The target is a DUF910 domain-containing protein from Streptococcaceae.

Target sequence: MKTLYDVQEFLKKRGYINLFSDRKDAIYFMAQELKAQYDAGLIPDNKEYFTADLILRREYRLESEKKS

Starting nanobody, numbered sequentially along the chain: QVQLVESGGALVQPGGSLRLSCAASGFISGVISDRWYRQAPGKEREWVAAIFYVGGIKTYEDSVKGRFTISRDDARNTVYLQMNSLKPEDTAVYYCAAVALVRDGLTGGLIIVYHWGQGTQVTVSS

This is the structural model for those sequences.
């Protein structure tokens, strides 16, 4: 798992699809869904959670810099 | 207090059908999706199907595609899972979830929260 696409596919296989047209909003809500699933015990491999979370934080920061 | 209540779980033979129901006992603000999960003995809870309020989009885990159908009756505030061609590997406790966007009172930001039902047992055995 290395890219935003990989995280999107990871979440899609766990019942999430993106409903947001704005890329920054999409990344934000992917992070909220990832956290909610982790807290609910739906992501038993902690390494997958932390890797996906780091990717989403990086992508959110990059997207924020483009729009400023 | 809002409660989600699953019903319709039963013992059925392989190839049989069941319809699960999940009724909400009150209003849940900000719901964006209803979902079904299942948990077999000794296994992790896994996603089965989802229906999204916007667009009515339905999604399924690969092993249930073509056999299971999720649907929603907005007037009854109830979500359904029609299960056809049932197999022994479908044996599990089935949980419904309502997935909501809520304002976090600590940060002021929107967060995603799961509301869970109690589960209903489905057993597929000859």
């Amino acid at each position: 798992m290395k890219t935003l696409y990989d995280v999107q596919e990871f979440l899609k296989k766990r019942g999430y699809i993106n409903l947001f047209s704005d890329r920054k909003d999409a990344i934000y809500f992917m992070a909220q869904e990832l956290k909610a699933q982790y807290d609910a015990g739906l992501i038993p491999d902690n390494k997958e959670y932390f890797t996906a979370d780091l990717i989403l934080r990086r992508e959110y920061r990059l997207e924020s810099e483009k729009k400023s | 207090q809002v409660q989600l209540v699953e019903s319709g779980g039963a013992l059925v033979q392989p190839g049989g059908s069941l319809r699960l129901s999940c009724a909400a006992s009150g209003f849940i603000s900000g719901v964006i999706s209803d979902r079904w999960y299942r948990q077999a003995p000794g296994k992790e809870r896994e996603w089965v199907a989802a229906i999204f309020y916007v667009g009515g989009i339905k999604t399924y885990e690969d092993s249930v595609k073509g056999r299971f159908t999720i649907s929603r009756d907005d007037a009854r505030n109830t979500v359904y899972l029609q299960m056809n061609s049932l197999k022994p590997e479908d044996t599990a406790v089935y949980y419904c979830a309502a997935v909501a966007l809520v304002r976090d009172g600590l940060t002021g930001g929107l967060i995603i929260v799961y509301h869970w039902g109690q589960g209903t047992q489905v057993t597929v055995s000859s």

All structures and binding changes here are computational predictions, not laboratory measurements.

What does Ile111Leu/Ile112Leu do in the nanobody's CDR3?

Result: Predicted affinity decreases. In the parent, Ile112 rests against target Gln32, Glu33 and Ala36, while Ile111 only grazes Gln32. That makes position 112 the likelier cause, but both change together and the mutant cannot be placed reliably on the target.

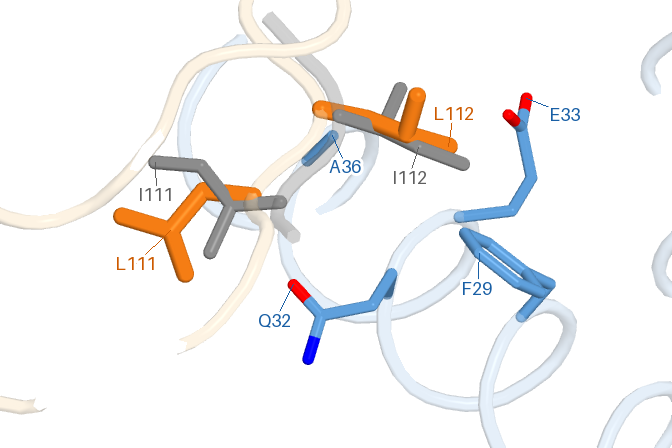
Ile111Leu/Ile112Leu, with old side chains in gray, new ones in orange, and target Phe29, Gln32, Glu33 and Ala36 in blue. Each close-up shows one of several predicted models, with close polar atoms joined by dashes; the description keeps to bonds found in a majority of the models.

What if Gly109Arg adds a long side chain to CDR3?

Result: Predicted affinity is essentially unchanged. Arginine lies against target Tyr28, which glycine hardly reaches, but the added contact brings no evident benefit. The parent keeps glycine.

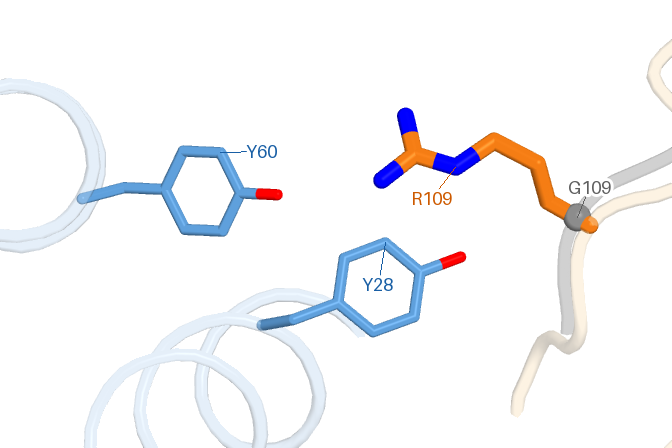
Gly109Arg near target Tyr28 and Tyr60.

How does CDR1 respond to Arg35Leu?

Result: This mutation is predicted to impair binding severely. The nanobody's Arg35 forms a salt bridge with target Glu33. Leucine is shorter and uncharged, which probably explains why no convincing complex emerges.

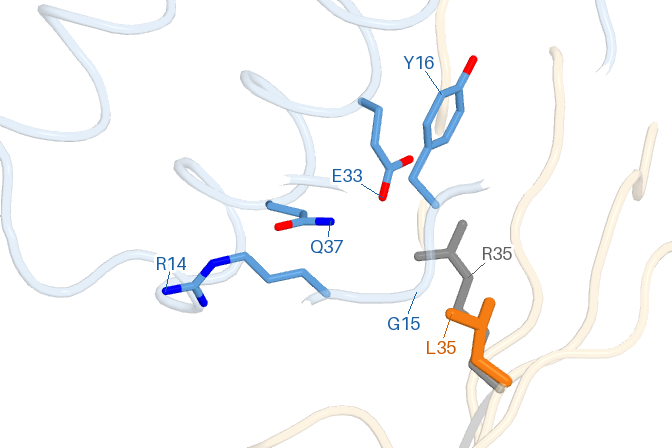
Arg35Leu with target Arg14, Gly15, Tyr16, Glu33 and Gln37.

Does an aromatic ring in CDR3, from Leu110Phe, make a difference?

Result: No real change in affinity is expected, and leucine stays. Both residues touch target Phe29 and make a backbone hydrogen bond to target Tyr28, so the ring adds no new partner.

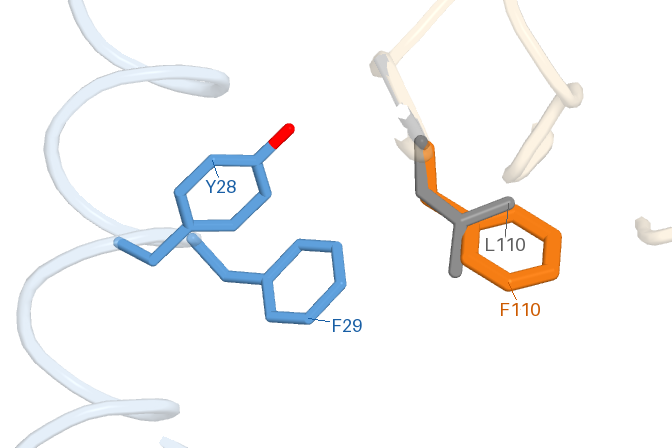
Leu110Phe beside target Tyr28 and Phe29.

What comes of trimming CDR2 with Val54Ala?

Result: Predicted affinity increases, and this mutant becomes the parent. Valine has no consistent contact with the target, whereas alanine just brushes target Leu19. The smaller side chain may let the loop settle more comfortably, though so faint a contact is a thin explanation.

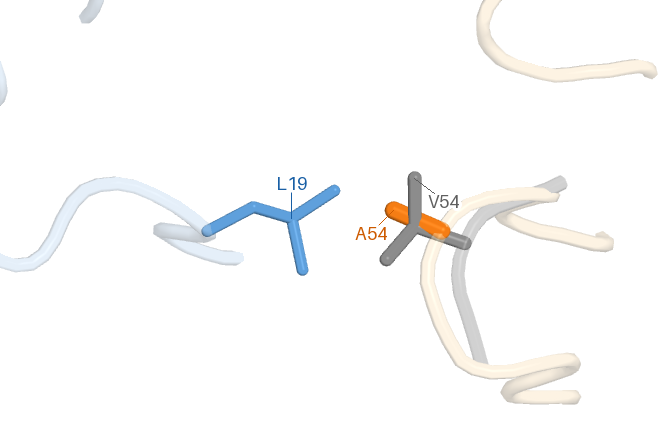
Val54Ala near target Leu19.

What about Phe52Tyr/Tyr114Asn, spanning CDR2 and CDR3?

Result: The pair is expected to reduce affinity sharply. In the parent, Phe52 covers target loop residues Tyr16, Ile17 and Leu19, while Tyr114 hydrogen-bonds to target Glu33 and lies against Ala36, Gln37 and Leu42. The mutant has no dependable bound model. Losing the ring at 114 could be costly, as could adding a hydroxyl at a greasy patch.

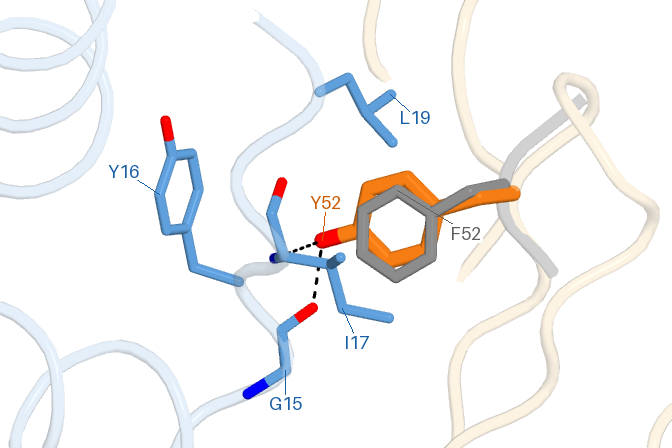
Phe52Tyr with target Gly15, Tyr16, Ile17 and Leu19.

How do the same loops take the polar pair Ala54Ser/Gly109Glu?

Result: Predicted affinity falls. Both positions remain marginal, 54 near target Leu19 and 109 near target Tyr28. In the nanobody framework, Trp47 gains contact with target Lys13 while Trp116 loses target Ala40. This suggests a shift in seating that cannot be assigned to either mutation.

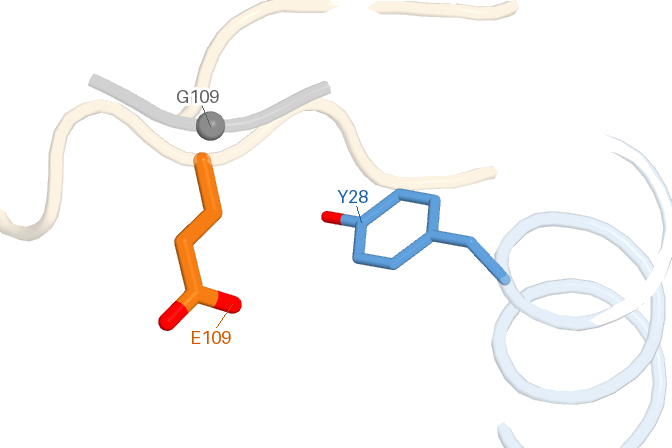
Gly109Glu beside target Tyr28.

What happens when Leu101Ile moves a side-chain branch in CDR3?

Result: The mutation is predicted to improve binding and joins Val54Ala in the parent. Isoleucine keeps leucine's contact with target Phe29, and the nanobody's Ile112 now reaches that ring too. Branching closer to the backbone may help the two side chains fit around it.

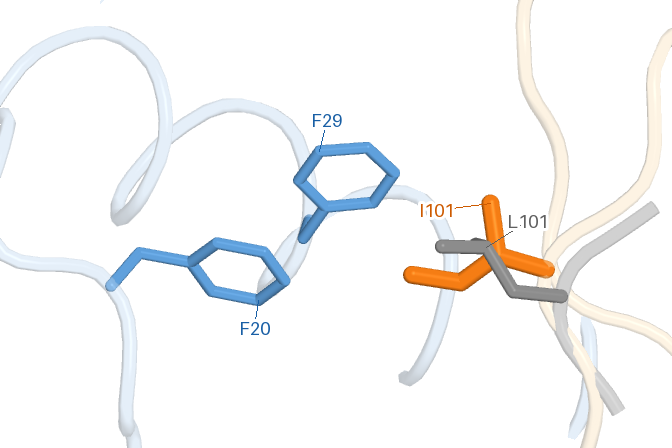
Leu101Ile with target Phe20 and Phe29.

How does Leu110Phe behave in this new parent?

Result: Predicted affinity again holds steady, so leucine remains. The backbone hydrogen bond to target Tyr28 and the contact with target Phe29 persist, suggesting that either hydrophobic side chain suffices.

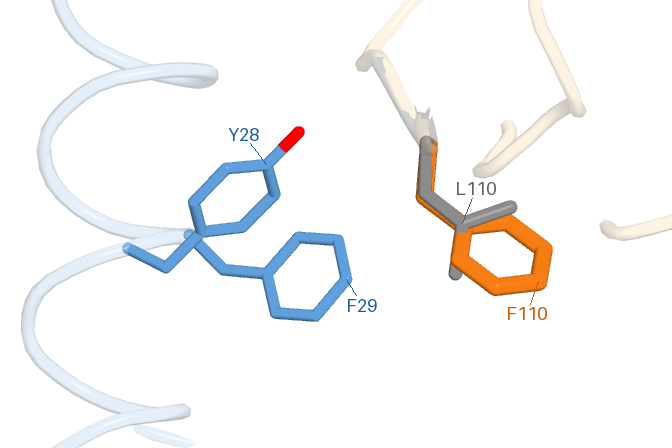
Leu110Phe next to target Tyr28 and Phe29.

What does a smaller, more polar residue do in CDR3, with Ile112Thr?

Result: Affinity is expected to stay about the same, and the mutation is not kept. Threonine holds on to target Gln32 and Ala36 but gives up Phe29 and Glu33. It shares isoleucine's branching at the beta carbon, which may preserve enough of the fit.

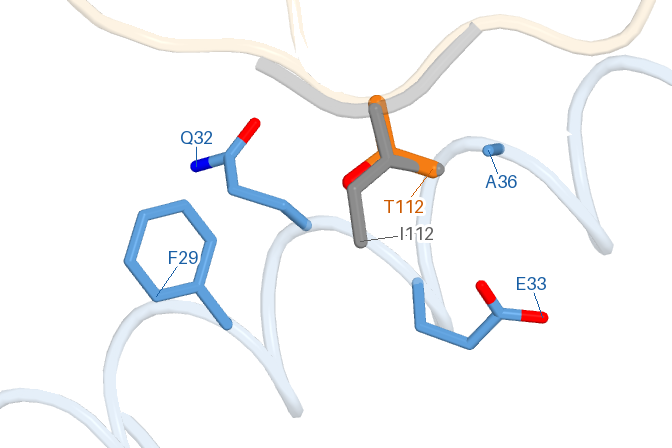
Ile112Thr against target Phe29, Gln32, Glu33 and Ala36.

And a positive charge there, with Ile112Lys?

Result: Predicted affinity drops steeply. Isoleucine's fit along the target helix from Phe29 to Ala36 gives way to an uncertain binding arrangement. Although target Glu33 is nearby, a long, charged side chain probably suits this close-packed spot poorly.

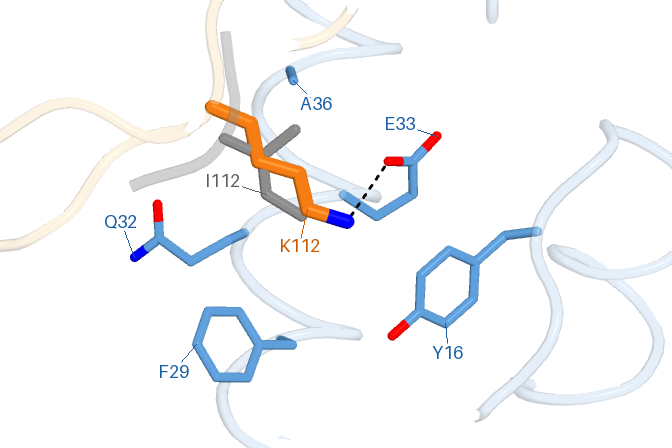
Ile112Lys among target Tyr16, Phe29, Gln32, Glu33 and Ala36.

What if Ile101Val removes one carbon from CDR3?

Result: This is expected to reduce affinity. Valine still meets target Phe29, so the contacts alone do not explain the loss. Since isoleucine also outperforms leucine, the position may need both its reach and its branching.

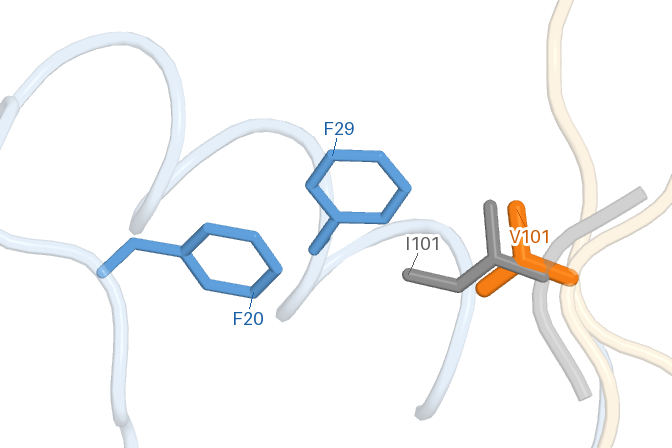
Ile101Val with target Phe20 and Phe29.

How does the interface respond to a larger CDR3 residue, Val99Tyr?

Result: The mutation is predicted to impair binding greatly. Where valine only skims target Glu33, tyrosine presses against it and forms a hydrogen bond. Meanwhile, the nanobody's Arg35 loses its salt bridge and bonds to the backbone of target Gly15 instead. Its Leu110 also loses target Phe29, and its Tyr114 loses target Gln37. The ring appears to displace more valuable interactions than it adds.

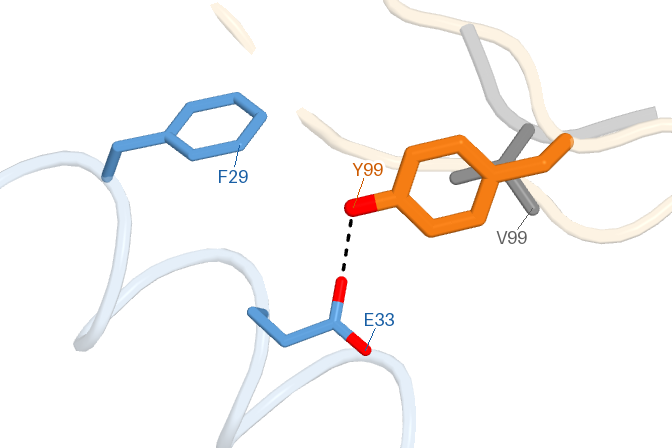
Val99Tyr near target Phe29 and Glu33.

What follows from Phe52Trp/Ile112Asn in CDR2 and CDR3?

Result: Predicted affinity decreases markedly. Tryptophan retains phenylalanine's contacts with target Tyr16, Ile17 and Leu19. Asparagine keeps target Gln32 and hydrogen-bonds to Glu33, but loses Phe29 and Ala36. That lost packing is a plausible cause, though tryptophan's bulk could also contribute.

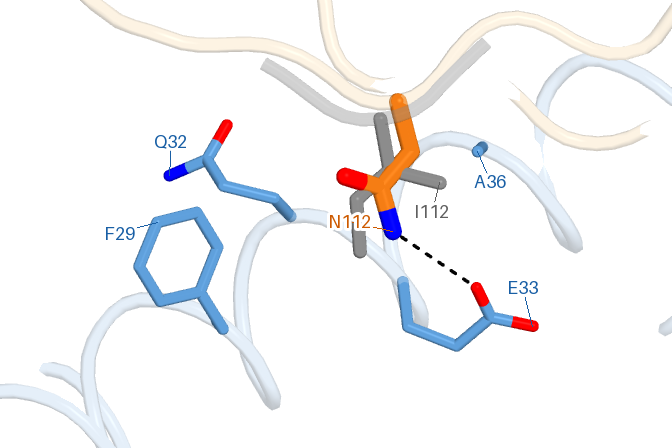
Ile112Asn with target Phe29, Gln32, Glu33 and Ala36.

What does CDR3 make of Ala100Pro/Gly109Arg?

Result: Together they are expected to enhance affinity, and both enter the parent. The contacts offer no explanation: neither alanine nor proline steadily touches the target, and position 109 only grazes target Tyr28 before and after. Gly109Arg alone is neutral in the starting design, so proline may help by stiffening the loop, but it is not tested separately.

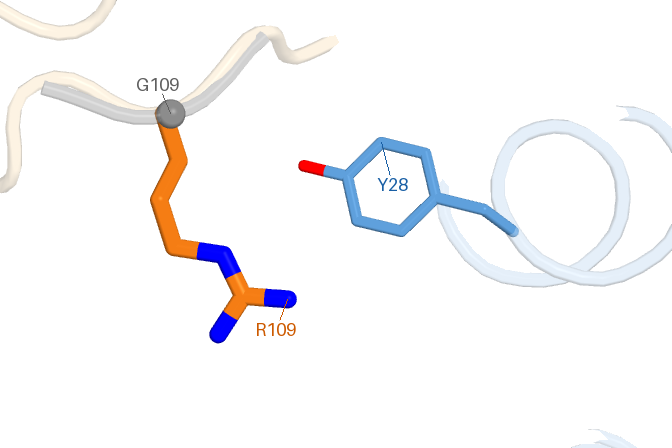
Gly109Arg beside target Tyr28.

How do two bulkier CDR3 residues, Leu110Phe/Tyr114Trp, fare?

Result: A large decrease in affinity is predicted. Position 110 keeps its contacts. Tryptophan still covers target Ala36, Gln37 and Leu42 but lacks tyrosine's hydrogen bond to Glu33. Because Leu110Phe is neutral in two earlier parents, the likely cause is Tyr114Trp, through the missing hydroxyl or the larger ring.

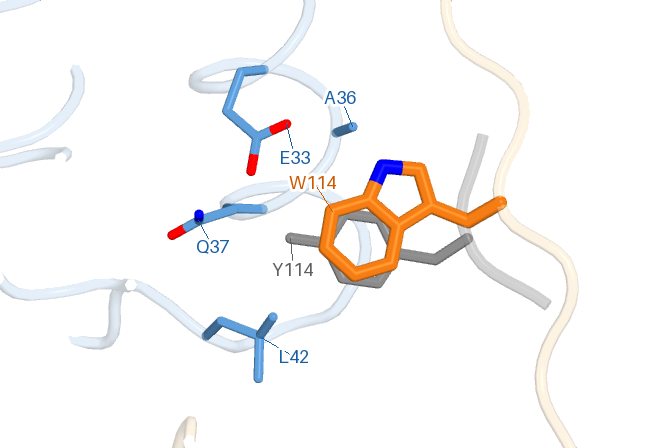
Tyr114Trp with target Glu33, Ala36, Gln37 and Leu42.

What does a neutral, polar side chain do in CDR1, with Arg35Asn?

Result: It is predicted to impair binding. The salt bridge to target Glu33 disappears, leaving asparagine in faint contact with target Gly15, and the nanobody's Phe52 loses target Tyr16. Polarity alone seems unable to replace arginine's charge and reach.

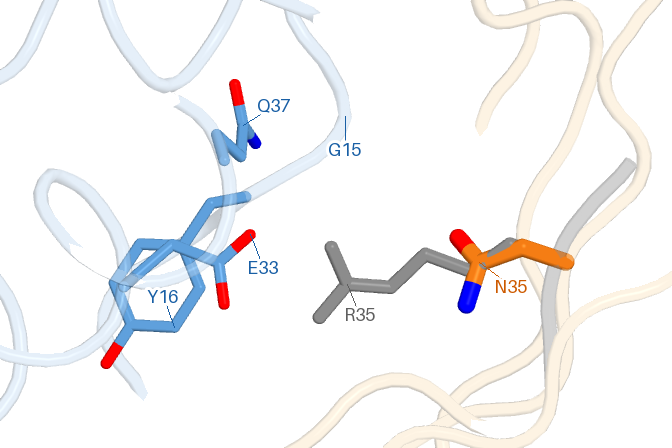
Arg35Asn near target Gly15, Tyr16, Glu33 and Gln37.

And an aromatic one, with Arg35Tyr?

Result: Here predicted affinity falls sharply. Tyrosine rests on target Gly15 but cannot form the salt bridge with Glu33. As with leucine and asparagine, losing that charge pair is the simplest explanation.

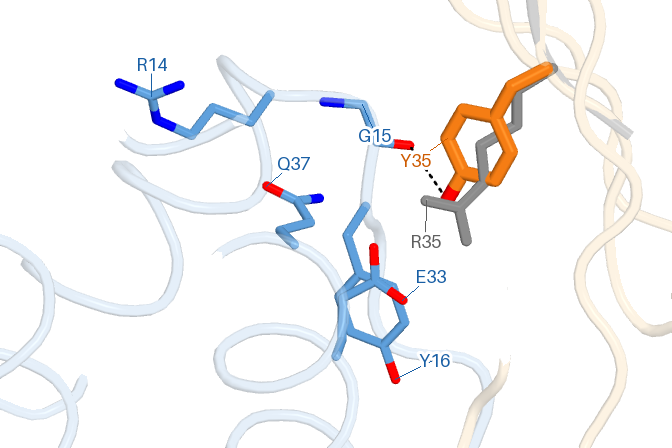
Arg35Tyr among target Arg14, Gly15, Tyr16, Glu33 and Gln37.

Does shortening a CDR2 side chain with Ile57Val matter?

Result: Predicted binding is about the same, and the parent keeps isoleucine. Both residues contact target Ile17, so the extra carbon seems dispensable.

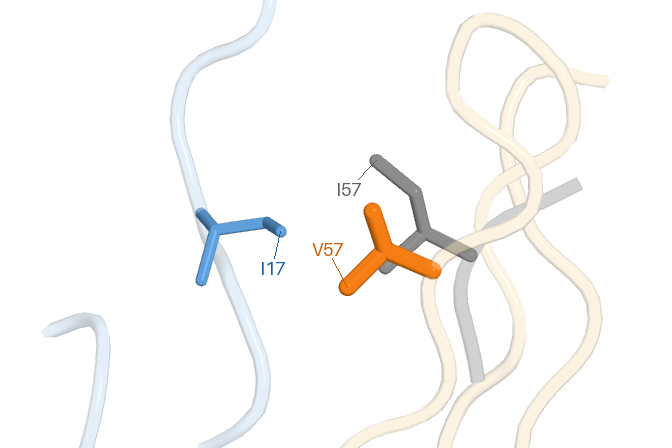
Ile57Val beside target Ile17.

The best design carries Val54Ala/Ala100Pro/Leu101Ile/Gly109Arg. Its interface is modelled with confidence, and its predicted binding is far better than that of the starting nanobody.

Final sequence: QVQLVESGGALVQPGGSLRLSCAASGFISGVISDRWYRQAPGKEREWVAAIFYAGGIKTYEDSVKGRFTISRDDARNTVYLQMNSLKPEDTAVYYCAAVPIVRDGLTGRLIIVYHWGQGTQVTVSS

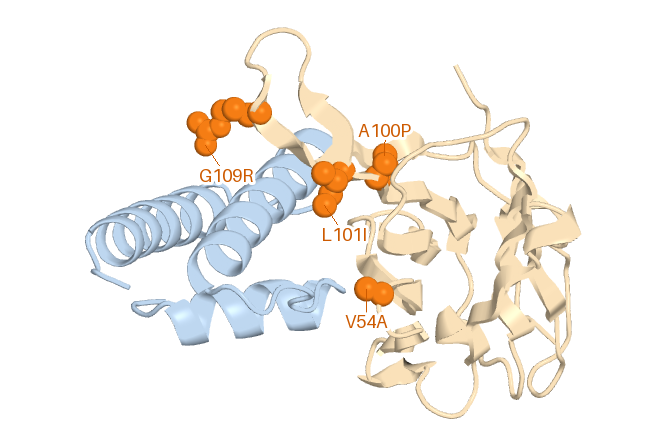
The final complex, with the target in pale blue, the nanobody in pale orange, and side chains that differ from the start as orange spheres.

For this target, the predictions favor a binder that meets target Glu33 with both a salt bridge from Arg35 and a hydrogen bond from Tyr114. Hydrophobic packing surrounds that polar center. Target Phe29 is best served by isoleucine at binder position 101, with leucine or phenylalanine at 110. A beta-branched residue at 112, isoleucine or threonine, suits the adjoining helix surface.

On one flank, the binder's Trp47, Phe52, Ile57 and Thr59 cover the target between Lys13 and Leu19. On the other, framework residues Tyr37, Glu44, Arg45 and Trp116 meet the target's Ala40, Leu42 and Pro44. The predictions also favor a small alanine at binder position 54 and Pro100 paired with Arg109, despite their scant contact with the target. They argue against replacing Arg35 or Tyr114, crowding target Glu33 with a large ring at 99, shortening Ile101, or putting lysine at 112.